The target was a putative glutamine amidotransferase from Candidatus Kryptonia; the sequence shown may be a single domain of it.

Target: MIKIGVSYCDSKLENYLNWLKRSPVGVEPVILSYKELNSDDLRKCDGLILTGGDDVHPEFYGEPEREGDKYNRERDWFEFKLLDIAFSRNLPILGICRGLQITNVYLRGNLVFDIQTVIGTNHRKDEQTGEDRLHDIFVIDDSKLFNIVGEKRGTVNSSHHQSADRLGEGLRVNAKCEDGVIEGLEWEGDDRFVMLVQWHPERMRDFNSAFSKKLLESFISSILQK

Starting nanobody, numbered sequentially along the chain: QVQLVESGGGLVQAGGSLTLSCVASGRTSRINVMGWFRQAPGKEREFVAAINWGGGSTNYADSVKGRFTISRDDAKNTVYLQMNSLKPEETAVYYCAANPIPAIEGKEEYYDYWGQGTQVTVSS

Backbone model:
């Protein structure tokens, strides 16, 4: 049974835990919480999932705080500790939504502060229905993501207003929307597994989609190959 | 892991200037913040300045704002502290420090890596 660290998020944590039950092998999730300050528990884990949530504080990528945006500096600091441990131990990392963004910042990248303001398109969930939006993404042919999903295009859910801009060191783009918004990043080298997705594979309507099922399977496979 | 080596310390007259350097080596990709602390004889070590490697944001102790400038050279993995208008009470051992987390707070316990220190003496 493999142990997977899962970063605590204030809402919808159960989606990640239920998603992990779809693993082809037995998984014991280890909740890593900024409220418990238990980052050292990651040292006994075989991989890390970073979950969704509030914006990463812009100070960490050299930008001023913005009025109206919601931040949690305690969570940011804690997840940076998780990333430091994971990179030190060369743990496989799967970053989801905010998890993509904070990993990019950890690696010295930055973020588009608000997609609608900068680009003019809307990637937030639908405010009338409360449901994730759906949009197409385009997978880059020579990416590890393409080798995982086997598709050049996919429809994924969307519930975010920020995205990566300057890439973190060692990362490359693996997926974009047609508006140019980065939807995926991955470690470029073959010495690590770091897979970062801006959508929410843990709560897609179709868990048999390659963008949920094969993504989970590839993360599990990277743990088993250690 | 990460090694930090300071240089540039010495004797300077009050009102004078001095530039400190700190070179990082080893696993430098793990550094997100570099900074300076100082310890005067008989006193606790105190924060001076820090710079974030990713975005270049800086933080300064109130006592040095406007007189000290922290800067970096990415290609050399080096941070500099330009100290102008030096005061005798700034006589101390100056320590370079590095933090693997991109947080520029001046709390000593956040910094995992430390240099050996360089003496700065400001004479009246």
């Amino acid at each position: 049974m493999i142990k997977i660290g899962v970063s605590y998020c204030d809402s919808k944590l159960e989606n990640y835990l239920n998603w992990l039950k779809r693993s082809p092998v037995g998984v014991e999730p280890v909740i890593l919480s900024y409220k418990e300050l238990n980052s050292d528990d990651l040292r006994k884990c075989d991989g890390l999932i970073l979950t969704g949530g509030d914006d990463v504080h812009p100070e960490f990528y050299g930008e001023p705080e913005r009025e109206g945006d919601k931040y949690n500096r305690e969570r940011d600091w804690f997840e940076f500790k998780l990333l430091d441990i994971a990179f030190s131990r060369n743990l496989p990392i799967l970053g989801i939504c905010r998890g993509l963004q904070i990993t990019n910042v950890y690696l010295r990248g930055n973020l588009v502060f608000d997609i609608q303001t900068v680009i003019g398109t809307n990637h937030r969930k639908d405010e009338q229905t409360g449901e994730d939006r759906l949009h197409d993404i385009f997978v880059i042919d020579d990416s590890k993501l393409f080798n995982i999903v086997g598709e050049k295009r996919g429809t994924v859910n969307s519930s975010h207003h920020q995205s990566a801009d300057r890439l973190g060191e060692g990362l490359r783009v693996n997926a974009k929307c047609e508006d140019g918004v980065i939807e995926g990043l991955e470690w470029e080298g073959d010495d690590r597994f770091v897979m970062l997705v801006q959508w929410h594979p843990e709560r897609m309507r179709d868990f048999n989609s390659a963008f949920s099922k094969k993504l989970l399977e590839s993360f599990i496979s990277s743990i088993l190959q250690k | 892991q990460v090694q930090l080596v300071e240089s540039g310390g010495g004797l300077v007259q009050a009102g004078g200037s001095l530039t400190l350097s700190c070179v990082a080596s080893g696993r430098t990709s793990r550094i997100n913040v570099m900074g300076w602390f100082r310890q005067a004889p008989g006193k606790e070590r105190e924060f001076v300045a820090a710079i974030n490697w990713g975005g270049g944001s800086t933080n300064y102790a109130d006592s040095v704002k406007g007189r000290f400038t922290i800067s970096r050279d990415d290609a050399k993995n080096t941070v500099y502290l330009q100290m102008n208008s030096l005061k005798p009470e700034e006589t101390a051992v100056y320590y370079c420090a590095a933090n693997p987390i991109p947080a520029i707070e001046g709390k000593e316990e956040y910094y995992d890596y430390w240099g050996q220190g360089t003496q700065v003496t400001v004479s009246s």

Every structure and every outcome below was computed by a model; none was measured in an experiment.

### Mutant 1: p.Gly54Asp/p.Gly55Leu

In the p.Gly54Asp/p.Gly55Leu mutant, the bond with the target was predicted to be weaker than in the starting design, which remained the running best. Both glycines sat in CDR2. The backbone of Gly54 hydrogen-bonded to target Arg166, while Gly55 only grazed target Tyr61, Gly62 and Arg166. The mutant's own placement was too uncertain for new contacts to be read. A likely factor was size, since leucine is far bulkier than the glycine it replaced in a close-fitting spot. The two mutations were not separated.

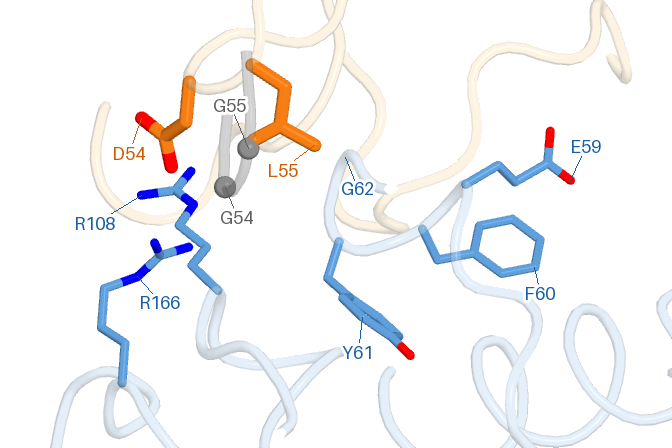
p.Gly54Asp/p.Gly55Leu near target residues Tyr61, Gly62, Arg108 and Arg166, with the old side chains in gray, the new ones in orange and the target in blue. The close-ups each come from a single predicted structure, whose polar contacts are dashed; the text follows the consensus of the predictions, so the two can differ.

### Mutant 2: p.Pro100Asn/p.Pro102Phe

p.Pro100Asn/p.Pro102Phe appeared, in the model, to impair binding to the target, and the starting design was kept. In CDR3, Pro100 rested against target Asp84, and Pro102 lay against target Phe60 and Phe80. The replacements could not be placed reliably. Phenylalanine suits a greasy, aromatic patch in principle, but it is much larger than proline and may have had too little room. Which mutation did more harm is unknown.

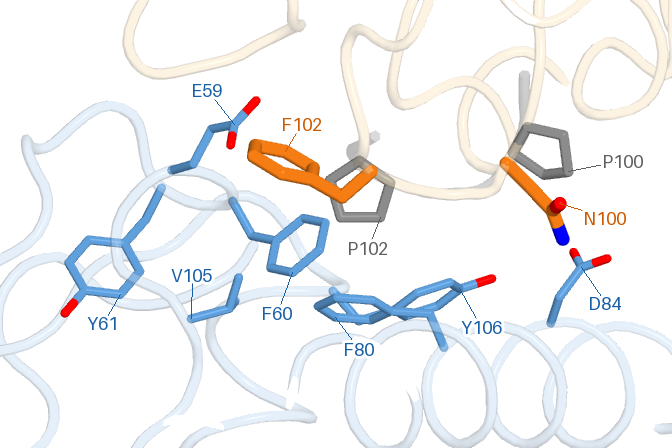
p.Pro100Asn/p.Pro102Phe, with the variant laid onto the earlier design's pose, near target residues Phe60, Phe80 and Asp84.

### Mutant 3: p.Ser57Arg

By the model's reckoning, the p.Ser57Arg mutant was a weaker binder than the running best, so Ser57 stayed. This CDR2 serine made only slight contact with target Glu59 and Gly62. Arginine could in principle have paired with the acidic Glu59, but no dependable pose showed it doing so. The long side chain was perhaps too large for a position that had held a small one.

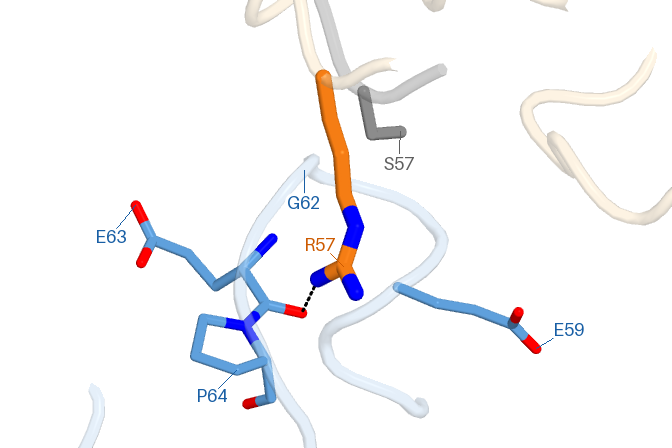
p.Ser57Arg near target residues Glu59, Gly62, Glu63 and Pro64.

### Mutant 4: p.Trp53Phe/p.Gly55Asp

The p.Trp53Phe/p.Gly55Asp mutant was built from the running best, still the starting design. Toward the target, it was predicted to be the weaker binder, and neither mutation was kept. Trp53, in CDR2, lay against target Arg108, and Gly55 touched target Tyr61, Gly62 and Arg166 lightly. The new contacts were unresolved. Phenylalanine keeps an aromatic ring but offers less surface than tryptophan to cover the arginine, which may have contributed. The aspartate could equally have been to blame.

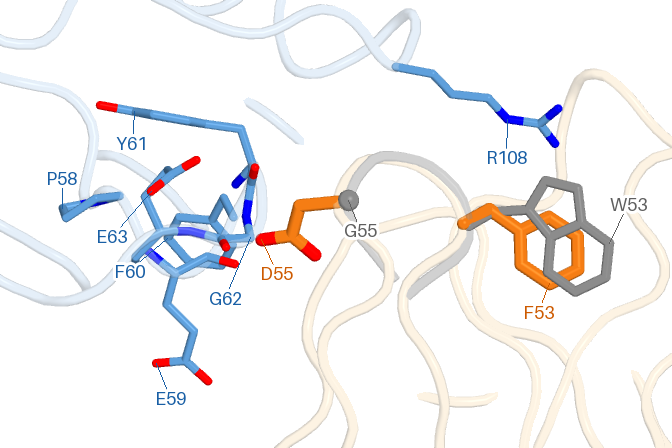
p.Trp53Phe/p.Gly55Asp, with the variant laid onto the earlier design's pose, near target residues Glu59, Tyr61, Gly62 and Arg108.

### Mutant 5: p.Pro100Tyr

With p.Pro100Tyr installed, the binder was expected to prove inferior, and the running best did not change. Here the CDR3 proline beside target Asp84 was replaced on its own. The tyrosine's contacts could not be assigned with any certainty. Its large ring probably fitted poorly where a compact proline had been, even though its hydroxyl might have hydrogen-bonded to an acidic neighbor.

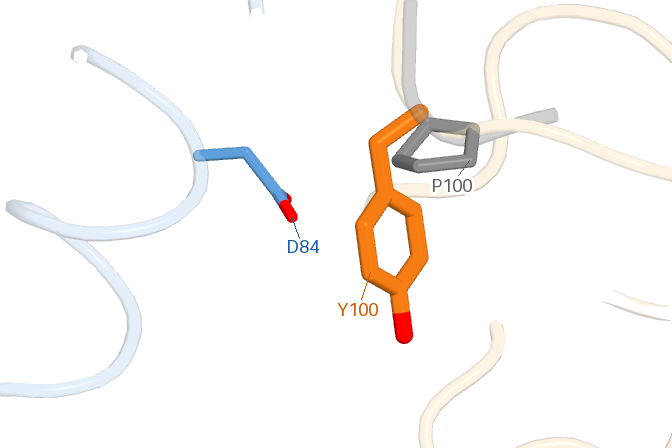
p.Pro100Tyr near target residue Asp84.

### Mutant 6: p.Asn32Gln/p.Asn52Leu

Predicted outcome of p.Asn32Gln/p.Asn52Leu: it destabilized the complex with the target, and both asparagines were retained. In CDR1, the side chain of Asn32 hydrogen-bonded to the backbone of target Tyr106. In CDR2, Asn52 brushed target Glu59 and Phe60. The mutant interface was not resolved. Glutamine keeps the amide but is longer, so it may not have reached the same partner in the same way; leucine gives up the polar group altogether.

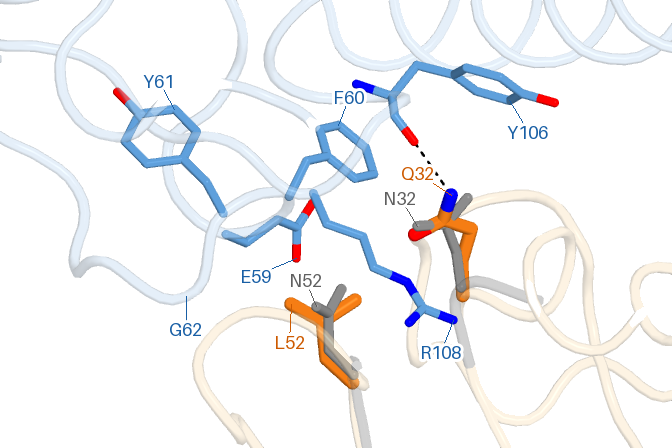
p.Asn32Gln/p.Asn52Leu near target residues Glu59, Phe60, Tyr106 and Arg108.

### Mutant 7: p.Pro102Thr

In the p.Pro102Thr mutant, the bond with the target was modelled as weaker than in the running best, and Pro102 stayed in place. This single mutation again tested the CDR3 proline lying against target Phe60 and Phe80. The threonine's position was uncertain. Its hydroxyl adds polarity beside two aromatic rings, a plausible reason for the loss.

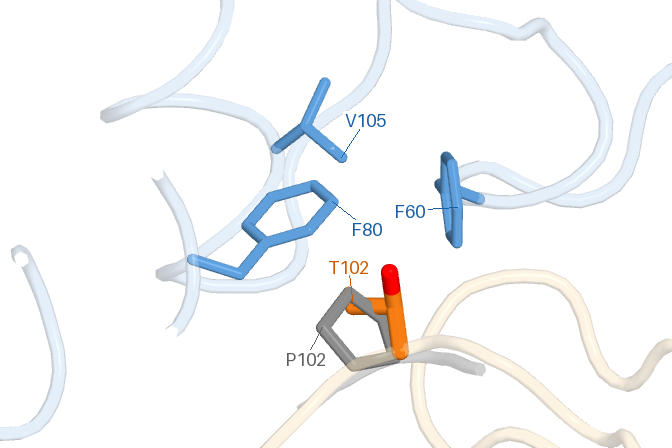
p.Pro102Thr, with the variant laid onto the earlier design's pose, near target residues Phe60, Phe80 and Val105.

### Mutant 8: p.Pro102Asp/p.Glu105Lys

p.Pro102Asp/p.Glu105Lys appeared to impair predicted binding to the target, leaving the starting design as the running best. Pro102 had its contacts with target Phe60 and Phe80. Glu105, also in CDR3, formed a salt bridge with target Arg73 while lying near the like-charged target Glu59. No trustworthy contacts emerged for the mutant. Lysine carries the same charge as Arg73, so the salt bridge could not have survived; aspartate beside the phenylalanines may have added to the cost.

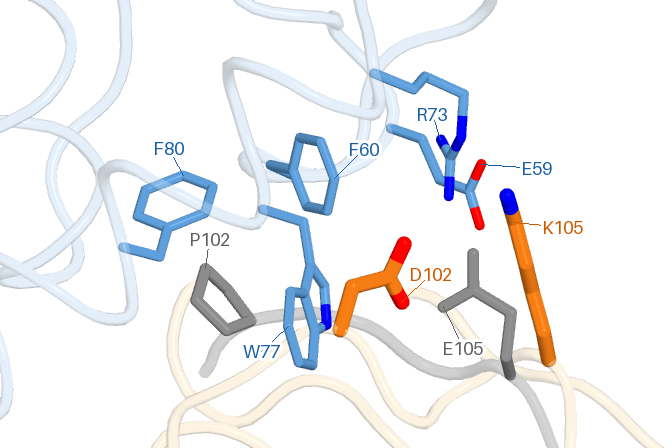
p.Pro102Asp/p.Glu105Lys, with the variant laid onto the earlier design's pose, near target residues Glu59, Phe60, Arg73 and Phe80.

### Mutant 9: p.Arg30Tyr

By the model's reckoning, the p.Arg30Tyr mutant was a weaker binder than the running best, and the mutation was dropped. In CDR1, Arg30 formed a salt bridge with target Asp84 and both hydrogen-bonded to and lay against target Ser88. The tyrosine could not be placed securely. It has no positive charge to offer Asp84, which probably mattered.

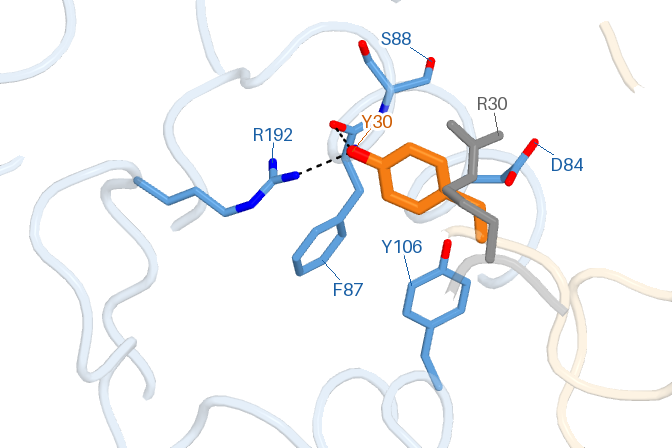
p.Arg30Tyr near target residues Asp84, Phe87, Ser88 and Tyr106.

### Mutant 10: p.Gly54Asn/p.Ile104Phe

The p.Gly54Asn/p.Ile104Phe mutant was built from the starting design. Toward the target, it was predicted to be the stronger binder by a large margin, and it became the running best. Gly54 had offered only its backbone bond to target Arg166. The side chain of Asn54 hydrogen-bonded to Arg166 and to the backbones of target Val105 and Gly109, while its own backbone bonded to that of Gly62; it also lay against Tyr61 and Arg108. In CDR3, Ile104 had no steady contact, whereas Phe104 covered target Glu59 and Phe60. Arg30 gained a bond to Tyr106, although Thr28 and Asn32 each lost one. A polar side chain among polar partners, together with a new aromatic contact, plausibly explains the gain, but the shares of the two mutations are unknown.

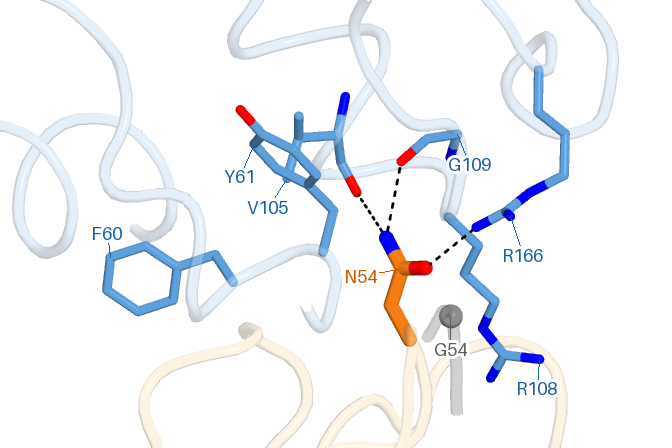
p.Gly54Asn near target residues Tyr61, Val105, Arg108, Gly109 and Arg166.

### Mutant 11: p.Ser29Glu/p.Asn52Arg

With p.Ser29Glu/p.Asn52Arg installed, the binder was expected to prove inferior to the new running best, which was left as it was. Ser29, in CDR1, had a backbone hydrogen bond to target Arg108; Glu29 made only marginal contact with Arg108 and Glu169. Asn52 had bonded through its side chain to the backbone of target Phe60; Arg52 bonded instead to the backbone of Glu59 and lay against Phe60. Elsewhere, Arg30 lost its hydrogen bonds to Tyr106 and to the backbone of Asp84. Putting an acid near Glu169 may have been unfavorable, but the pair cannot be untangled.

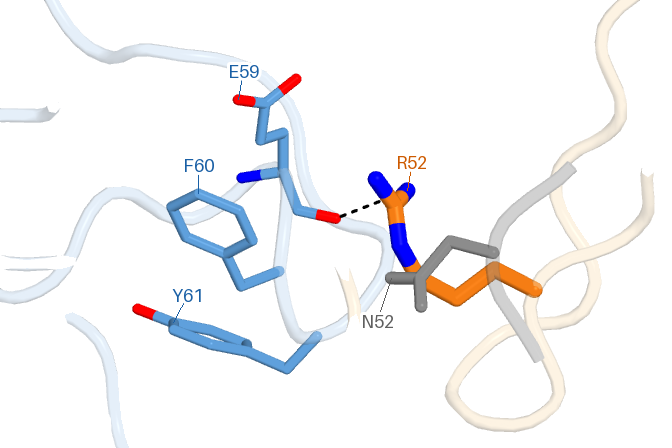
p.Asn52Arg near target residues Glu59, Phe60 and Tyr61.

### Mutant 12: p.Gly55Ser/p.Asn99Ser

Predicted outcome of p.Gly55Ser/p.Asn99Ser: it destabilized the complex with the target, and the Asn54/Phe104 design was kept. Ser55 touched target Glu59, Tyr61 and Gly62 only lightly, much as Gly55 had touched the last two. Residue 99, in CDR3, had no steady target contact before or after. The losses lay elsewhere: Arg30 to Tyr106, Asn52 to the Phe60 backbone, and Asn54 against Tyr61. Even serine's small side chain may have been too much at position 55.

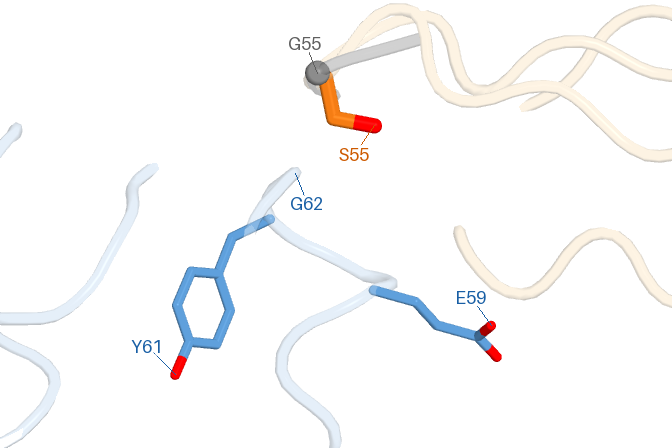
p.Gly55Ser near target residues Glu59, Tyr61 and Gly62.

### Mutant 13: p.Ser57Asp/p.Ile101Leu

In the p.Ser57Asp/p.Ile101Leu mutant, the bond with the target was predicted to be far weaker than in the running best, so neither mutation was carried forward. The side chain of Ser57 now hydrogen-bonded to the backbone of target Glu59. In CDR3, Ile101 lay against target Trp77, Phe80 and Asp84. The mutant's contacts were unclear. Aspartate would bring a negative charge toward the acidic Glu59, a likely penalty, though the reshaped leucine side chain may have contributed too.

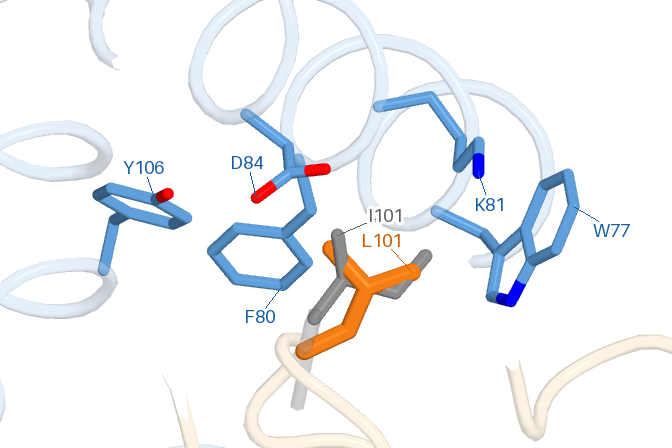
p.Ile101Leu near target residues Trp77, Phe80, Lys81 and Asp84.

### Mutant 14: p.Asn99Ser

p.Asn99Ser appeared to improve predicted binding to the target, and Ser99 joined Asn54 and Phe104 in the running best. The contacts do not explain why: neither Asn99 nor Ser99 had a steady target partner, and Arg30 even lost hydrogen bonds to Tyr106 and to the backbone of Asp84. Compared with mutant 12, which differed only by also carrying Ser55, this result indicates that p.Gly55Ser was the harmful member of that pair.

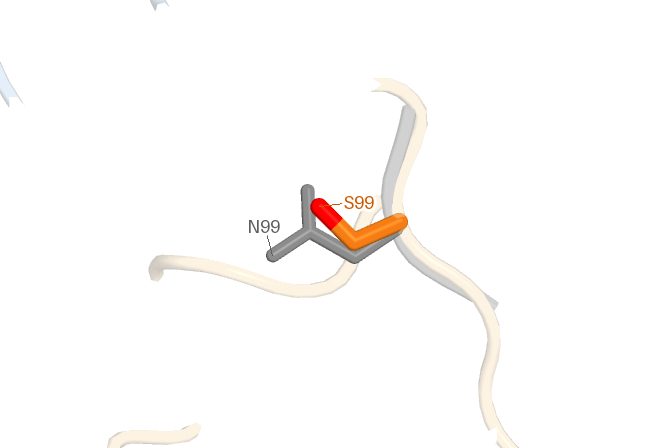
p.Asn99Ser, with no target residue close enough to be drawn.

### Mutant 15: p.Arg30Gly/p.Pro102Val

By the model's reckoning, the p.Arg30Gly/p.Pro102Val mutant was a far weaker binder than the running best, which was retained. Arg30 still had its salt bridge with target Asp84 and its hydrogen bond to Ser88, and Pro102 lay against target Phe80. The replacements had no reliable placement. Glycine has no side chain with which to hold Asp84 or Ser88, a probable contributor. Valine's separate effect cannot be told.

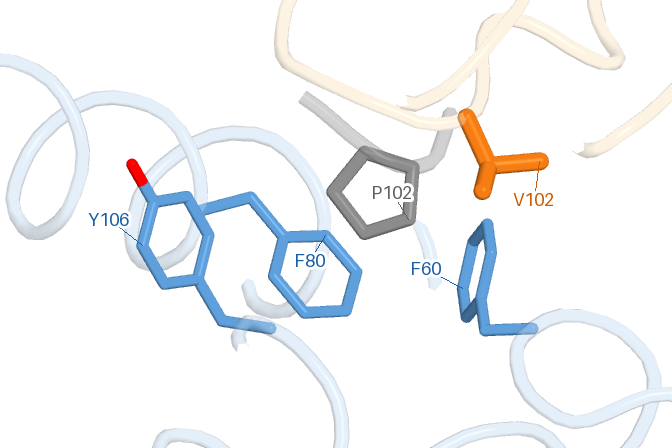
p.Pro102Val, with the variant laid onto the earlier design's pose, near target residues Phe60, Phe80 and Tyr106.

### Mutant 16: p.Ala103Pro/p.Phe104Leu

The p.Ala103Pro/p.Phe104Leu mutant was built from the running best. Toward the target, it was predicted to be the stronger binder, and both mutations were carried forward. In CDR3, Ala103 had lain against target Trp77, while Pro103 made only light contact with Arg73 and Trp77. Phe104 had covered Glu59 and Phe60; Leu104 lay instead against Arg73, Glu74 and Trp77, with a backbone hydrogen bond to Arg73. Pro102 regained Phe60, but Glu105 lost its salt bridge with Arg73 and Asn52 its bond to the Phe60 backbone. The leucine's greasy contact with Trp77 may have outweighed these losses, although the proline's share is unresolved.

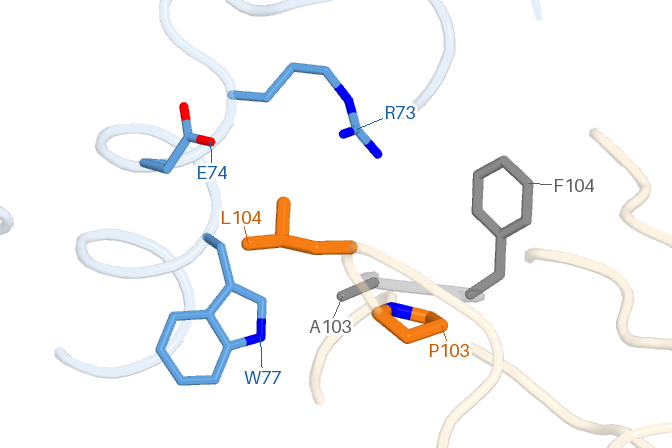
p.Ala103Pro/p.Phe104Leu, with the old binder laid onto the new pose, near target residues Arg73, Glu74 and Trp77.

### Mutant 17: p.Asn32Arg/p.Leu104Met

With p.Asn32Arg/p.Leu104Met installed, the binder was expected to prove far inferior, and the running best stood. The side chain of Asn32 had hydrogen-bonded to target Arg108. Arg32 bonded to the backbone of Tyr106 and lay against that residue, but it also came close to the like-charged Arg108, a probable source of repulsion. Met104 kept the backbone bond to Arg73 and the contacts with Glu74 and Trp77, but no longer lay against Arg73. Thr28 also lost its backbone bond to Arg108. The two effects were not isolated.

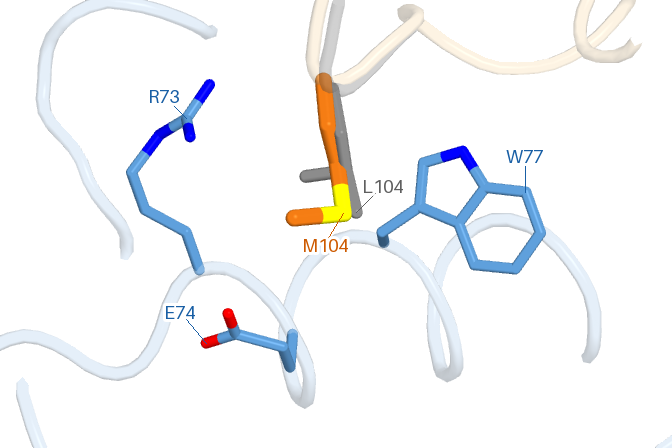
p.Leu104Met near target residues Arg73, Glu74 and Trp77.

### Overall best design

The overall best was the mutant 16 design, predicted to bind far better than the starting nanobody. It differed from the start by p.Gly54Asn, p.Asn99Ser, p.Ala103Pro and p.Ile104Leu.

Best design: QVQLVESGGGLVQAGGSLTLSCVASGRTSRINVMGWFRQAPGKEREFVAAINWNGGSTNYADSVKGRFTISRDDAKNTVYLQMNSLKPEETAVYYCAASPIPPLEGKEEYYDYWGQGTQVTVSS

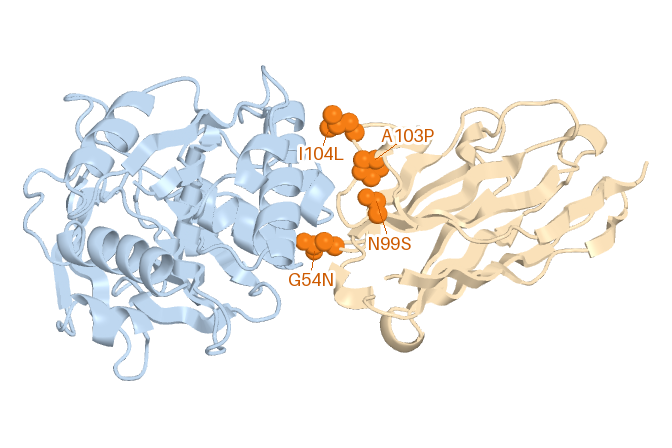
The whole complex, with the target in pale blue, the binder in pale orange and the side chains that differ from the start as orange spheres.

### What this target wants from a binder

The predictions favor a positive side chain at position 30, facing target Asp84 and Ser88: tyrosine alone was worse, and glycine was far worse in a pair. Position 32 favored asparagine over glutamine or arginine, and position 53 favored tryptophan against Arg108, though all of these alternatives were tested only in pairs.

In CDR2, asparagine at position 54 could bond to Arg166 and to the backbones of Phe60, Val105 and Gly109, and it arrived with the largest predicted gain, shared with a change at 104. Position 55 is best left as glycine; leucine, aspartate and serine all accompanied losses, and the serine result was isolated by comparison. Position 57 favored small, uncharged serine over arginine or, in a pair, aspartate.

In CDR3, the predictions favor compact prolines at 100 and 102 and a hydrophobic side chain at 101, where isoleucine met Trp77 and Phe80. No replacement for Pro102 helped, whether large, polar, charged or simply hydrophobic. Position 104 favored leucine against Trp77, although its benefit came together with Pro103. Serine at 99 helped for reasons the contacts do not show. The value of Glu105 is uncertain, since its salt bridge with Arg73 was absent from the best design.

What to avoid, on this evidence, is bulk at position 55, added positive charge beside Arg108, added negative charge beside Glu59, and loss of the positive charge that meets Asp84.